# Tuning a minibinder against the UPF0125 protein YPO1103

The surface this binder covers is a patch of β-strands and neighboring loops, where tyrosines and serines sit among charged side chains. It belongs to the bacterial UPF0125 protein YPO1103/y3077/YP_1053, and the 85-residue minibinder meets it with its first two helices. All structures and outcomes here are computed by a structural model, so they are plausible but untested by experiment.

Target sequence: MPDIRVEVVYALSERQYLRTVSLVVGSTVEDAIKASGLLELRPDIDLEKNKVGIYSRPVKLGDKLNDGDRVEIYRPLIADPKELRRQRAEQAKK

Starting binder: EEFSKEEIKDIRMHLELEKDAVKKQGKKYAKKSVAKIARRNFRLTLEMIYGKERVKYLKNLPKDVKKEIEDFFNDLKKEYGISDQ

Each round makes its swaps in the best design so far and is judged against that design.

## Round 1: R54L

In summary, R54L leaves predicted binding about where it was. Binder Arg54, in helix 3, has no lasting contact with the target, while leucine rests against target Ile78. The two nonpolar side chains are a natural match, but their contact brings no clear benefit, and the starting design stays.

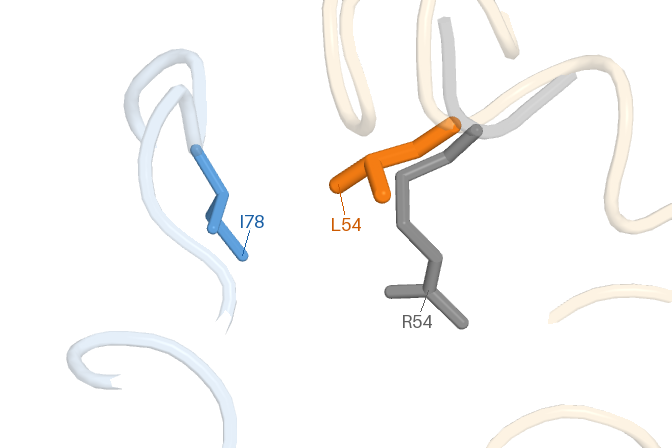
R54L beside target Ile78, with the old binder overlaid on the new pose, the old side chain in gray, the new one in orange and the target residue in blue. The close-ups each come from a single predicted structure, whose polar contacts are dashed; a bond that most other predictions lack is treated as absent in the text.

## Round 2: T45S

From what the model says, T45S likely enhances binding. Binder Thr45, in helix 2, hydrogen-bonds to the backbone of target Ser56 and leans on target Tyr74. Serine, a methyl group smaller, only grazes both, but binder Asn41 gains a backbone hydrogen bond with Ser56. The smaller residue may let the helix settle more favorably. T45S is carried forward.

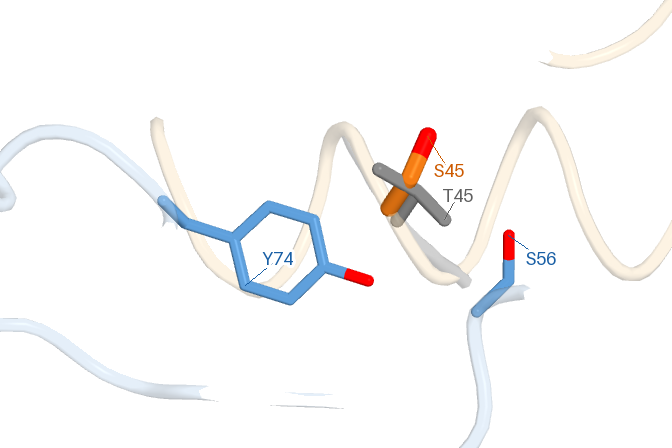
T45S with target Ser56 and Tyr74, the old binder overlaid on the new pose.

## Round 3: Q25L

As far as binding goes, Q25L is predicted to be neutral. Binder Gln25, in helix 1, lies against target Tyr55. Leucine does the same, and binder Lys24 joins it there. The glutamine's amide therefore seems dispensable, yet a greasier side chain adds little. Gln25 stays.

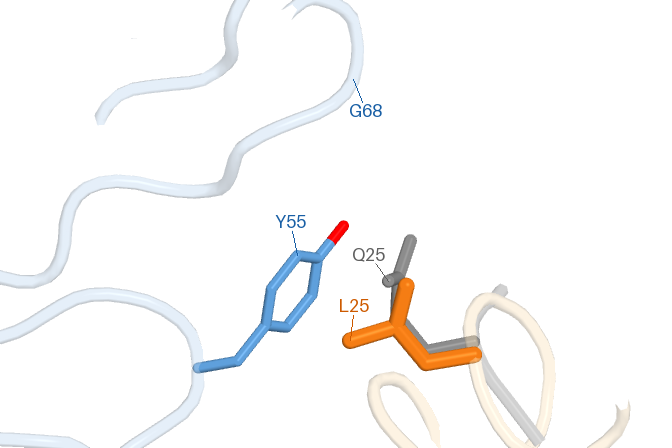
Q25L with target Tyr55 and Gly68.

## Round 4: E7P and Q25S

The E7P/Q25S variant shows poorer predicted binding. Before these helix 1 swaps, binder Glu7 has no regular partner and binder Gln25 rests on target Tyr55. Afterward, the binder cannot be placed reliably. Proline may disturb the helix, or serine may be too short to cover the ring, but the effects cannot be separated. Both swaps are dropped.

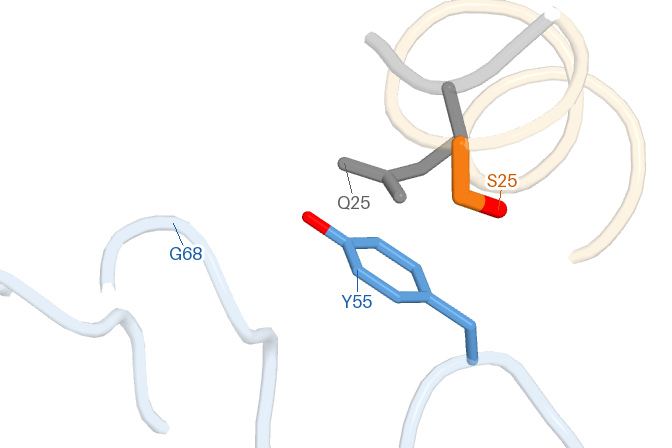
Q25S with target Tyr55 and Gly68.

## Round 5: D20E

For the D20E variant, modelled binding persists roughly unchanged. Binder Asp20, in helix 1, forms a salt bridge with target Arg70 but also sits near the negative charge of target Glu7. The longer glutamate only brushes Arg70. Losing an attraction and a repulsion together may leave the balance even, and Asp20 stays.

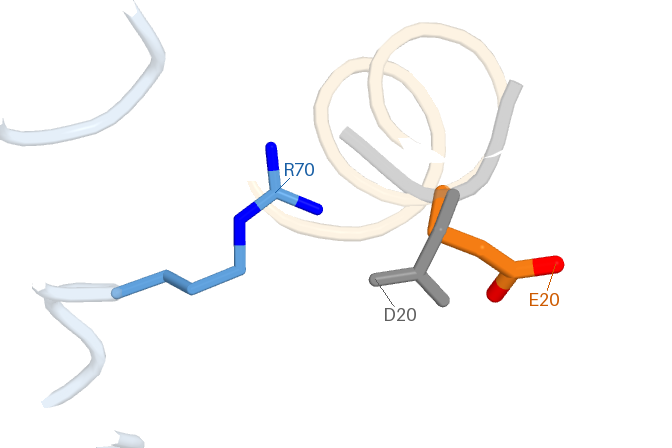
D20E with target Arg70.

## Round 6: E18P and M48R

The E18P/M48R variant is predicted to bind far less tightly than the best design so far. Binder Glu18 only skims target Ser56, whereas binder Met48, in helix 2, nestles against target Lys51, Pro58 and Tyr74. The variant has no trustworthy placement. Proline lacks the backbone NH needed in the middle of helix 1, and arginine brings positive charge toward Lys51, so either could be responsible. Neither is kept.

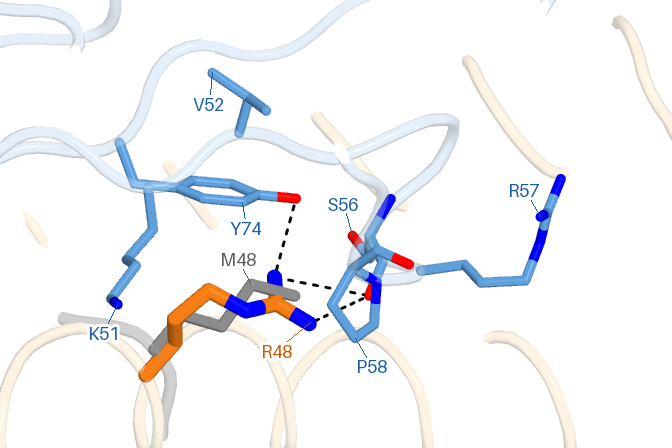
M48R with target residues including Lys51, Pro58 and Tyr74.

## Round 7: E6Y and Q25W

With E6Y and Q25W, the predicted direction for binding is downward. In helix 1, binder Glu6 hydrogen-bonds to target Ser13 and binder Gln25 touches target Tyr55. With aromatic rings at both positions, the docking becomes too uncertain to read. Their bulk may be hard to accommodate, though neither swap can be blamed alone. Both are discarded.

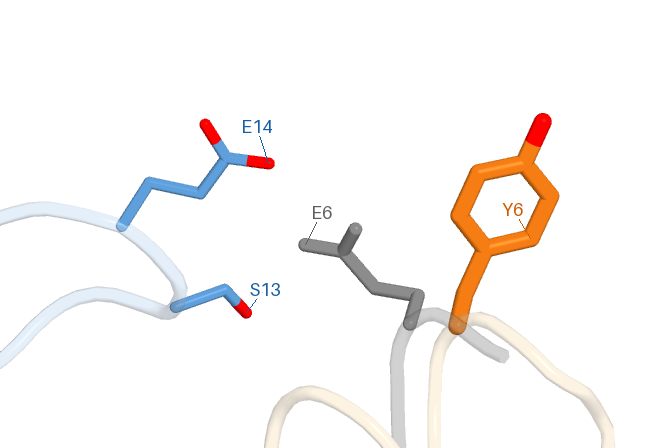
E6Y with target Ser13 and Glu14.

## Round 8: K9Y and M48K

According to the model, K9Y with M48K likely diminishes binding. Tyrosine removes the charge that binder Lys9, in helix 1, pairs with target Glu14. Lysine puts a charge where binder Met48 meets target Lys51, Pro58 and Tyr74. Repulsion from Lys51 is again plausible, but there is no dependable structure to show the new contacts. The pair is not kept.

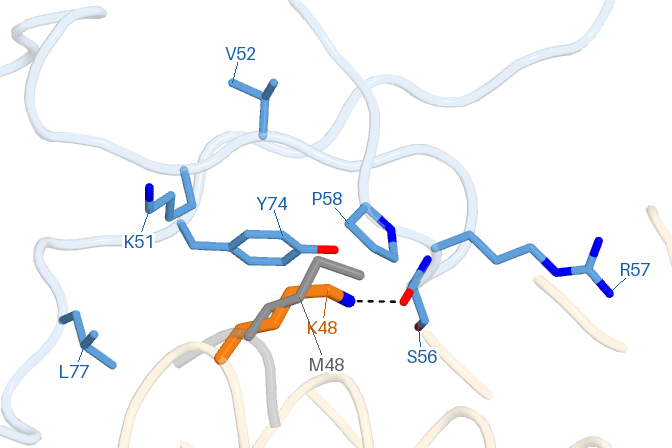
M48K with target residues including Lys51, Pro58 and Tyr74.

## Round 9: E7L and E18K

Where binding is concerned, E7L with E18K is computed to be detrimental. Binder position 7, previously free, now grazes target Asp80. Binder Lys18 presses on target Ser56 and makes a backbone hydrogen bond with it, where glutamate made only light contact.

The binder also shifts. Its Glu6 gains a salt bridge with target Arg75, while its Asp10 and Met13 lose their packing against target Arg75 and Arg15, respectively. The rearrangement may cost more than the new contacts return, and both swaps are dropped.

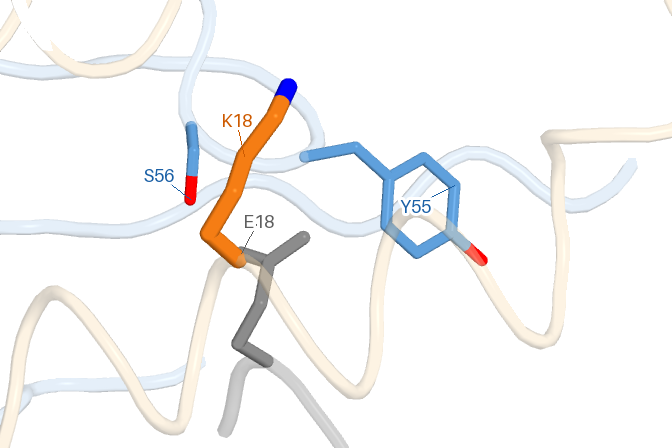
E18K with target Tyr55 and Ser56.

## Round 10: M13H

The M13H variant shows poorer binding in the model. Binder Met13, in helix 1, lies along target Arg15, whereas histidine just reaches target Gln16. Binder Lys24 picks up target Tyr55, but binder Asp10 loses its packing with target Arg75, and binder Asn41 its bond to target Ser56. A flexible, nonpolar chain probably follows this surface better than a polar ring does. Met13 stays.

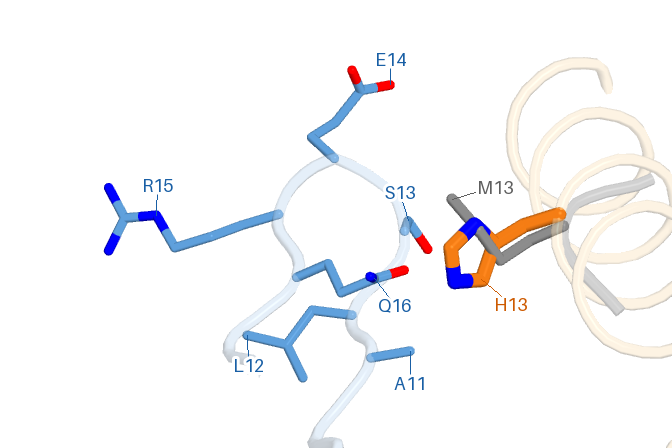
M13H with the target stretch from Ala11 to Gln16.

## Round 11: D20S

For D20S, predicted binding holds about steady. Serine replaces binder Asp20's salt bridge to target Arg70 with a hydrogen bond and removes the negative charge near target Glu7. As in round 5, the salt bridge appears replaceable when that repulsion goes with it. The design keeps Asp20.

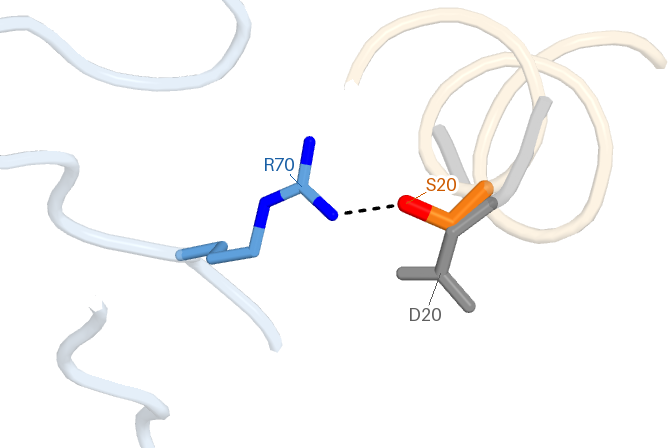
D20S with target Arg70.

## Round 12: E6P and K24A

The E6P/K24A variant is expected to bind less tightly than the best design so far. Binder Glu6 gives up a hydrogen bond to target Ser13, and binder Lys24 a salt bridge with target Glu7. The proline instead touches target Gln91, and the alanine target Tyr55. Hydrogen bonds appear elsewhere, but binder Asp10 and Met13 again lose packing. The new contacts apparently fail to make up for the old, and neither swap is kept.

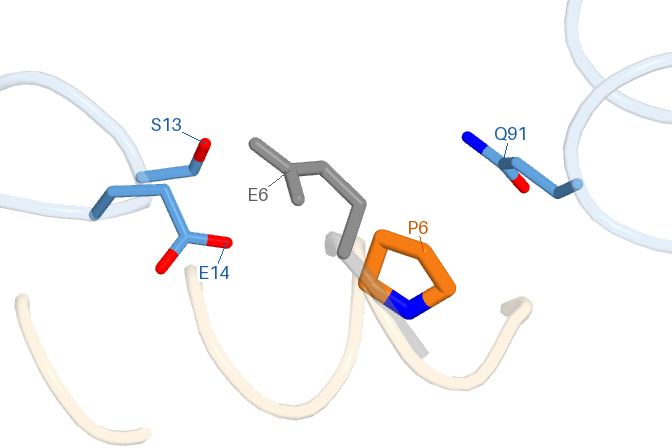
E6P with target Ser13, Glu14 and Gln91.

## Round 13: L44R and I49V

For L44R with I49V, predicted binding moves upward. In helix 2, binder Leu44 only skims target Ser56, whereas arginine hydrogen-bonds to that residue's backbone and lies against target Arg57. Binder Ile49 has glancing contacts with target Tyr74, Arg75 and Leu77, while the smaller valine settles onto the first two. A long hydrogen-bond donor and a more compact nonpolar group may each improve the fit, though their shares are unknown. Both are carried forward.

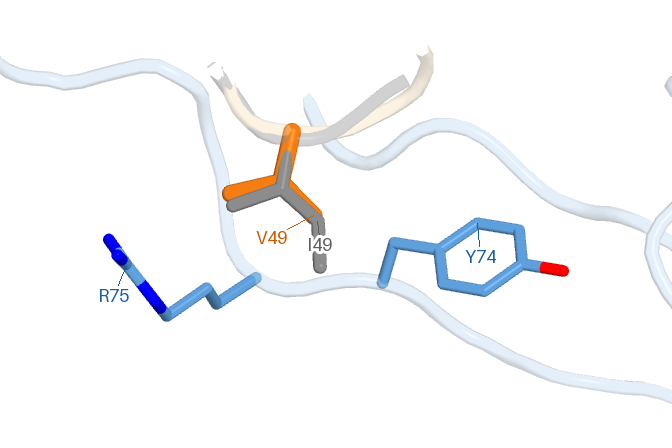
I49V with target Tyr74 and Arg75.

## Round 14: D10N

The model suggests that D10N likely enhances binding. Binder Asp10, in helix 1, sits against target Ser13 and Arg75, forming a salt bridge with the latter. Asparagine keeps the packing without the charge. Binder Glu6 now pairs with Arg75 and adds packing and a backbone hydrogen bond at Ser13. Neutralizing one of two nearby acids may free the other to take a better position. D10N is kept.

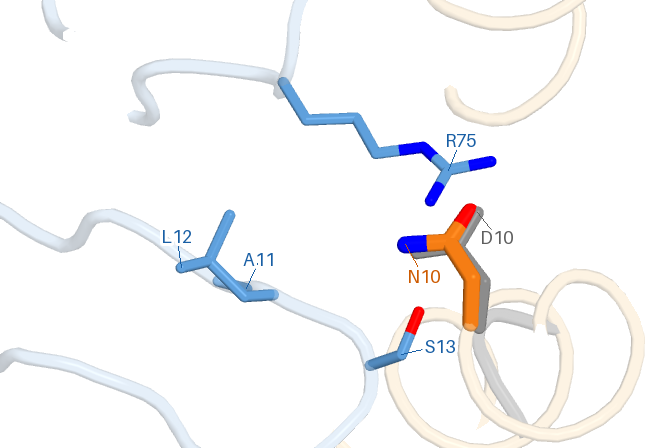
D10N with target Ala11, Leu12, Ser13 and Arg75.

## Round 15: M48E

As far as predicted binding goes, M48E is detrimental. Glutamate touches the same target residues as binder Met48: Lys51, Pro58 and Tyr74. Binder Glu18 gains a hydrogen bond to target Ser56, but binder Asn41 loses one, and binder Lys9 and Met13 lose packing. Even with Lys51 nearby, shielding a charge from water beside two rings may be costly. The swap is dropped.

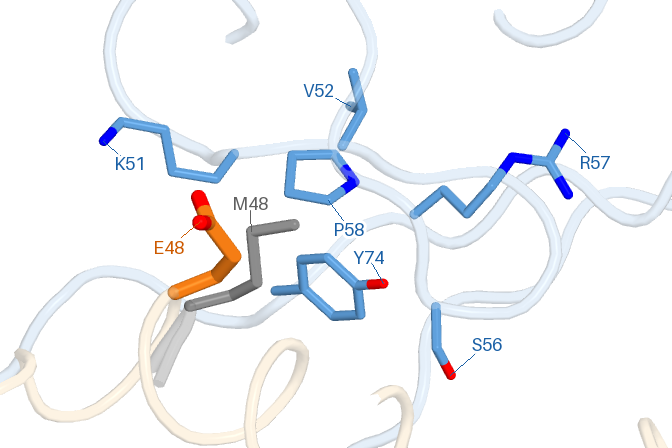
M48E with target residues including Lys51, Pro58 and Tyr74.

## Round 16: E47L

The E47L variant shows poorer computed binding. Binder Glu47, in helix 2, scarcely reaches target Leu77, and leucine has no consistent partner. Elsewhere, binder Glu6 and Arg44 lose hydrogen bonds to target Ser13 and Ser56, and binder Leu17 leaves target Val9. The local contacts do not explain these distant losses. Glu47 stays.

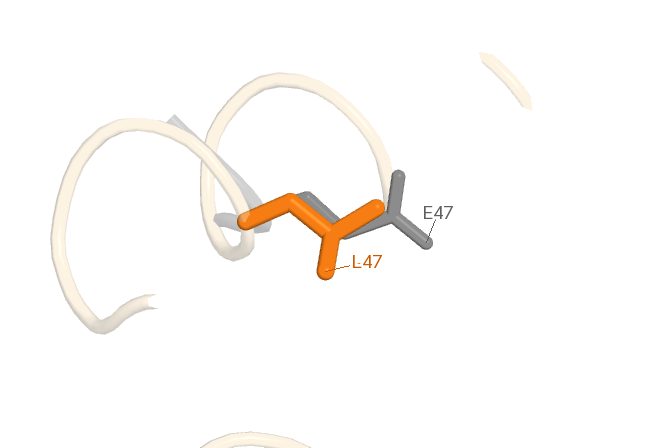
E47L, with no target residue near enough to be drawn.

## Round 17: K9L and M48N

For the K9L/M48N variant, the model indicates that binding probably improves. Leucine keeps binder Lys9's contact with target Ser13 but loses its salt bridge with target Glu14. Binder Asn48 gives up methionine's packing with target Lys51 and Pro58, stays against target Tyr74, and hydrogen-bonds to both Tyr74 and the backbone of target Ser56. Binder Arg44 also engages Ser56 more fully, although binder Met13, Leu17 and Asn41 lose some packing.

A neutral amide may suit this spot because it can satisfy polar groups without adding charge, but neither swap is tested alone. Both are kept.

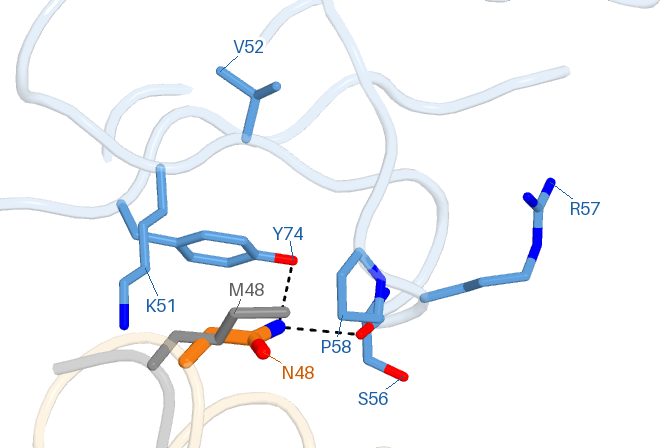
M48N with target residues including Lys51, Ser56, Pro58 and Tyr74.

## The final design

The best design overall comes from round 17 and carries K9L, D10N, L44R, T45S, M48N and I49V. It is predicted to bind far better than the starting design, and its interface is modelled with confidence.

Final binder: EEFSKEEILNIRMHLELEKDAVKKQGKKYAKKSVAKIARRNFRRSLENVYGKERVKYLKNLPKDVKKEIEDFFNDLKKEYGISDQ

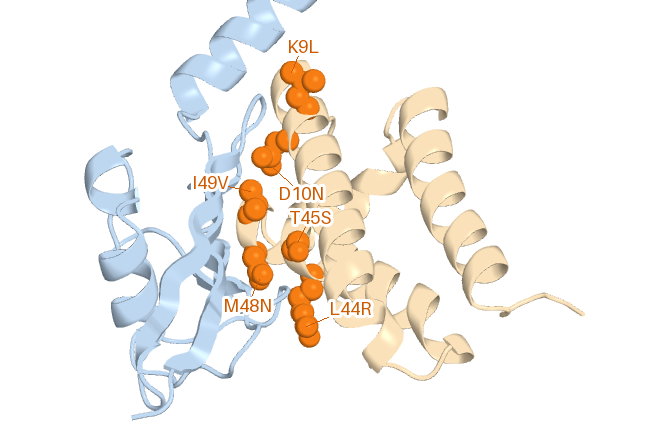
The whole final complex, with the target in pale blue, the binder in pale orange and side chains that differ from the start as orange spheres.

## What this target wants from a binder

Along binder helix 1, the predictions favor an acid at position 6 and a neutral amide at 10, both facing target Ser13 and Arg75. Leucine is accepted at 9, and flexible methionine is preferred to histidine at 13, beside target Arg15 and Gln16. Farther along, binder Leu17 and Asp20 meet target Arg70, binder Lys24 pairs with target Glu7, and binder Ala21 and Gln25 cover target Tyr55. This end has some latitude, tolerating glutamate or serine at 20 and leucine at 25.

Along binder helix 2, the favored combination centers on target Ser56 and Tyr74. It has a long hydrogen-bond donor at 44, a small serine at 45, a neutral amide at 48 and a compact nonpolar residue at 49. Next to these, binder Tyr50 hydrogen-bonds to target Arg75.

The predictions argue against leucine at binder position 47 and against charge at 48, where glutamate fares worse alone, and lysine and arginine do so alongside other swaps. Prolines in helix 1, aromatic rings at 6, 9 or 25, and lysine at 18 also call for caution, although that evidence comes entirely from paired swaps.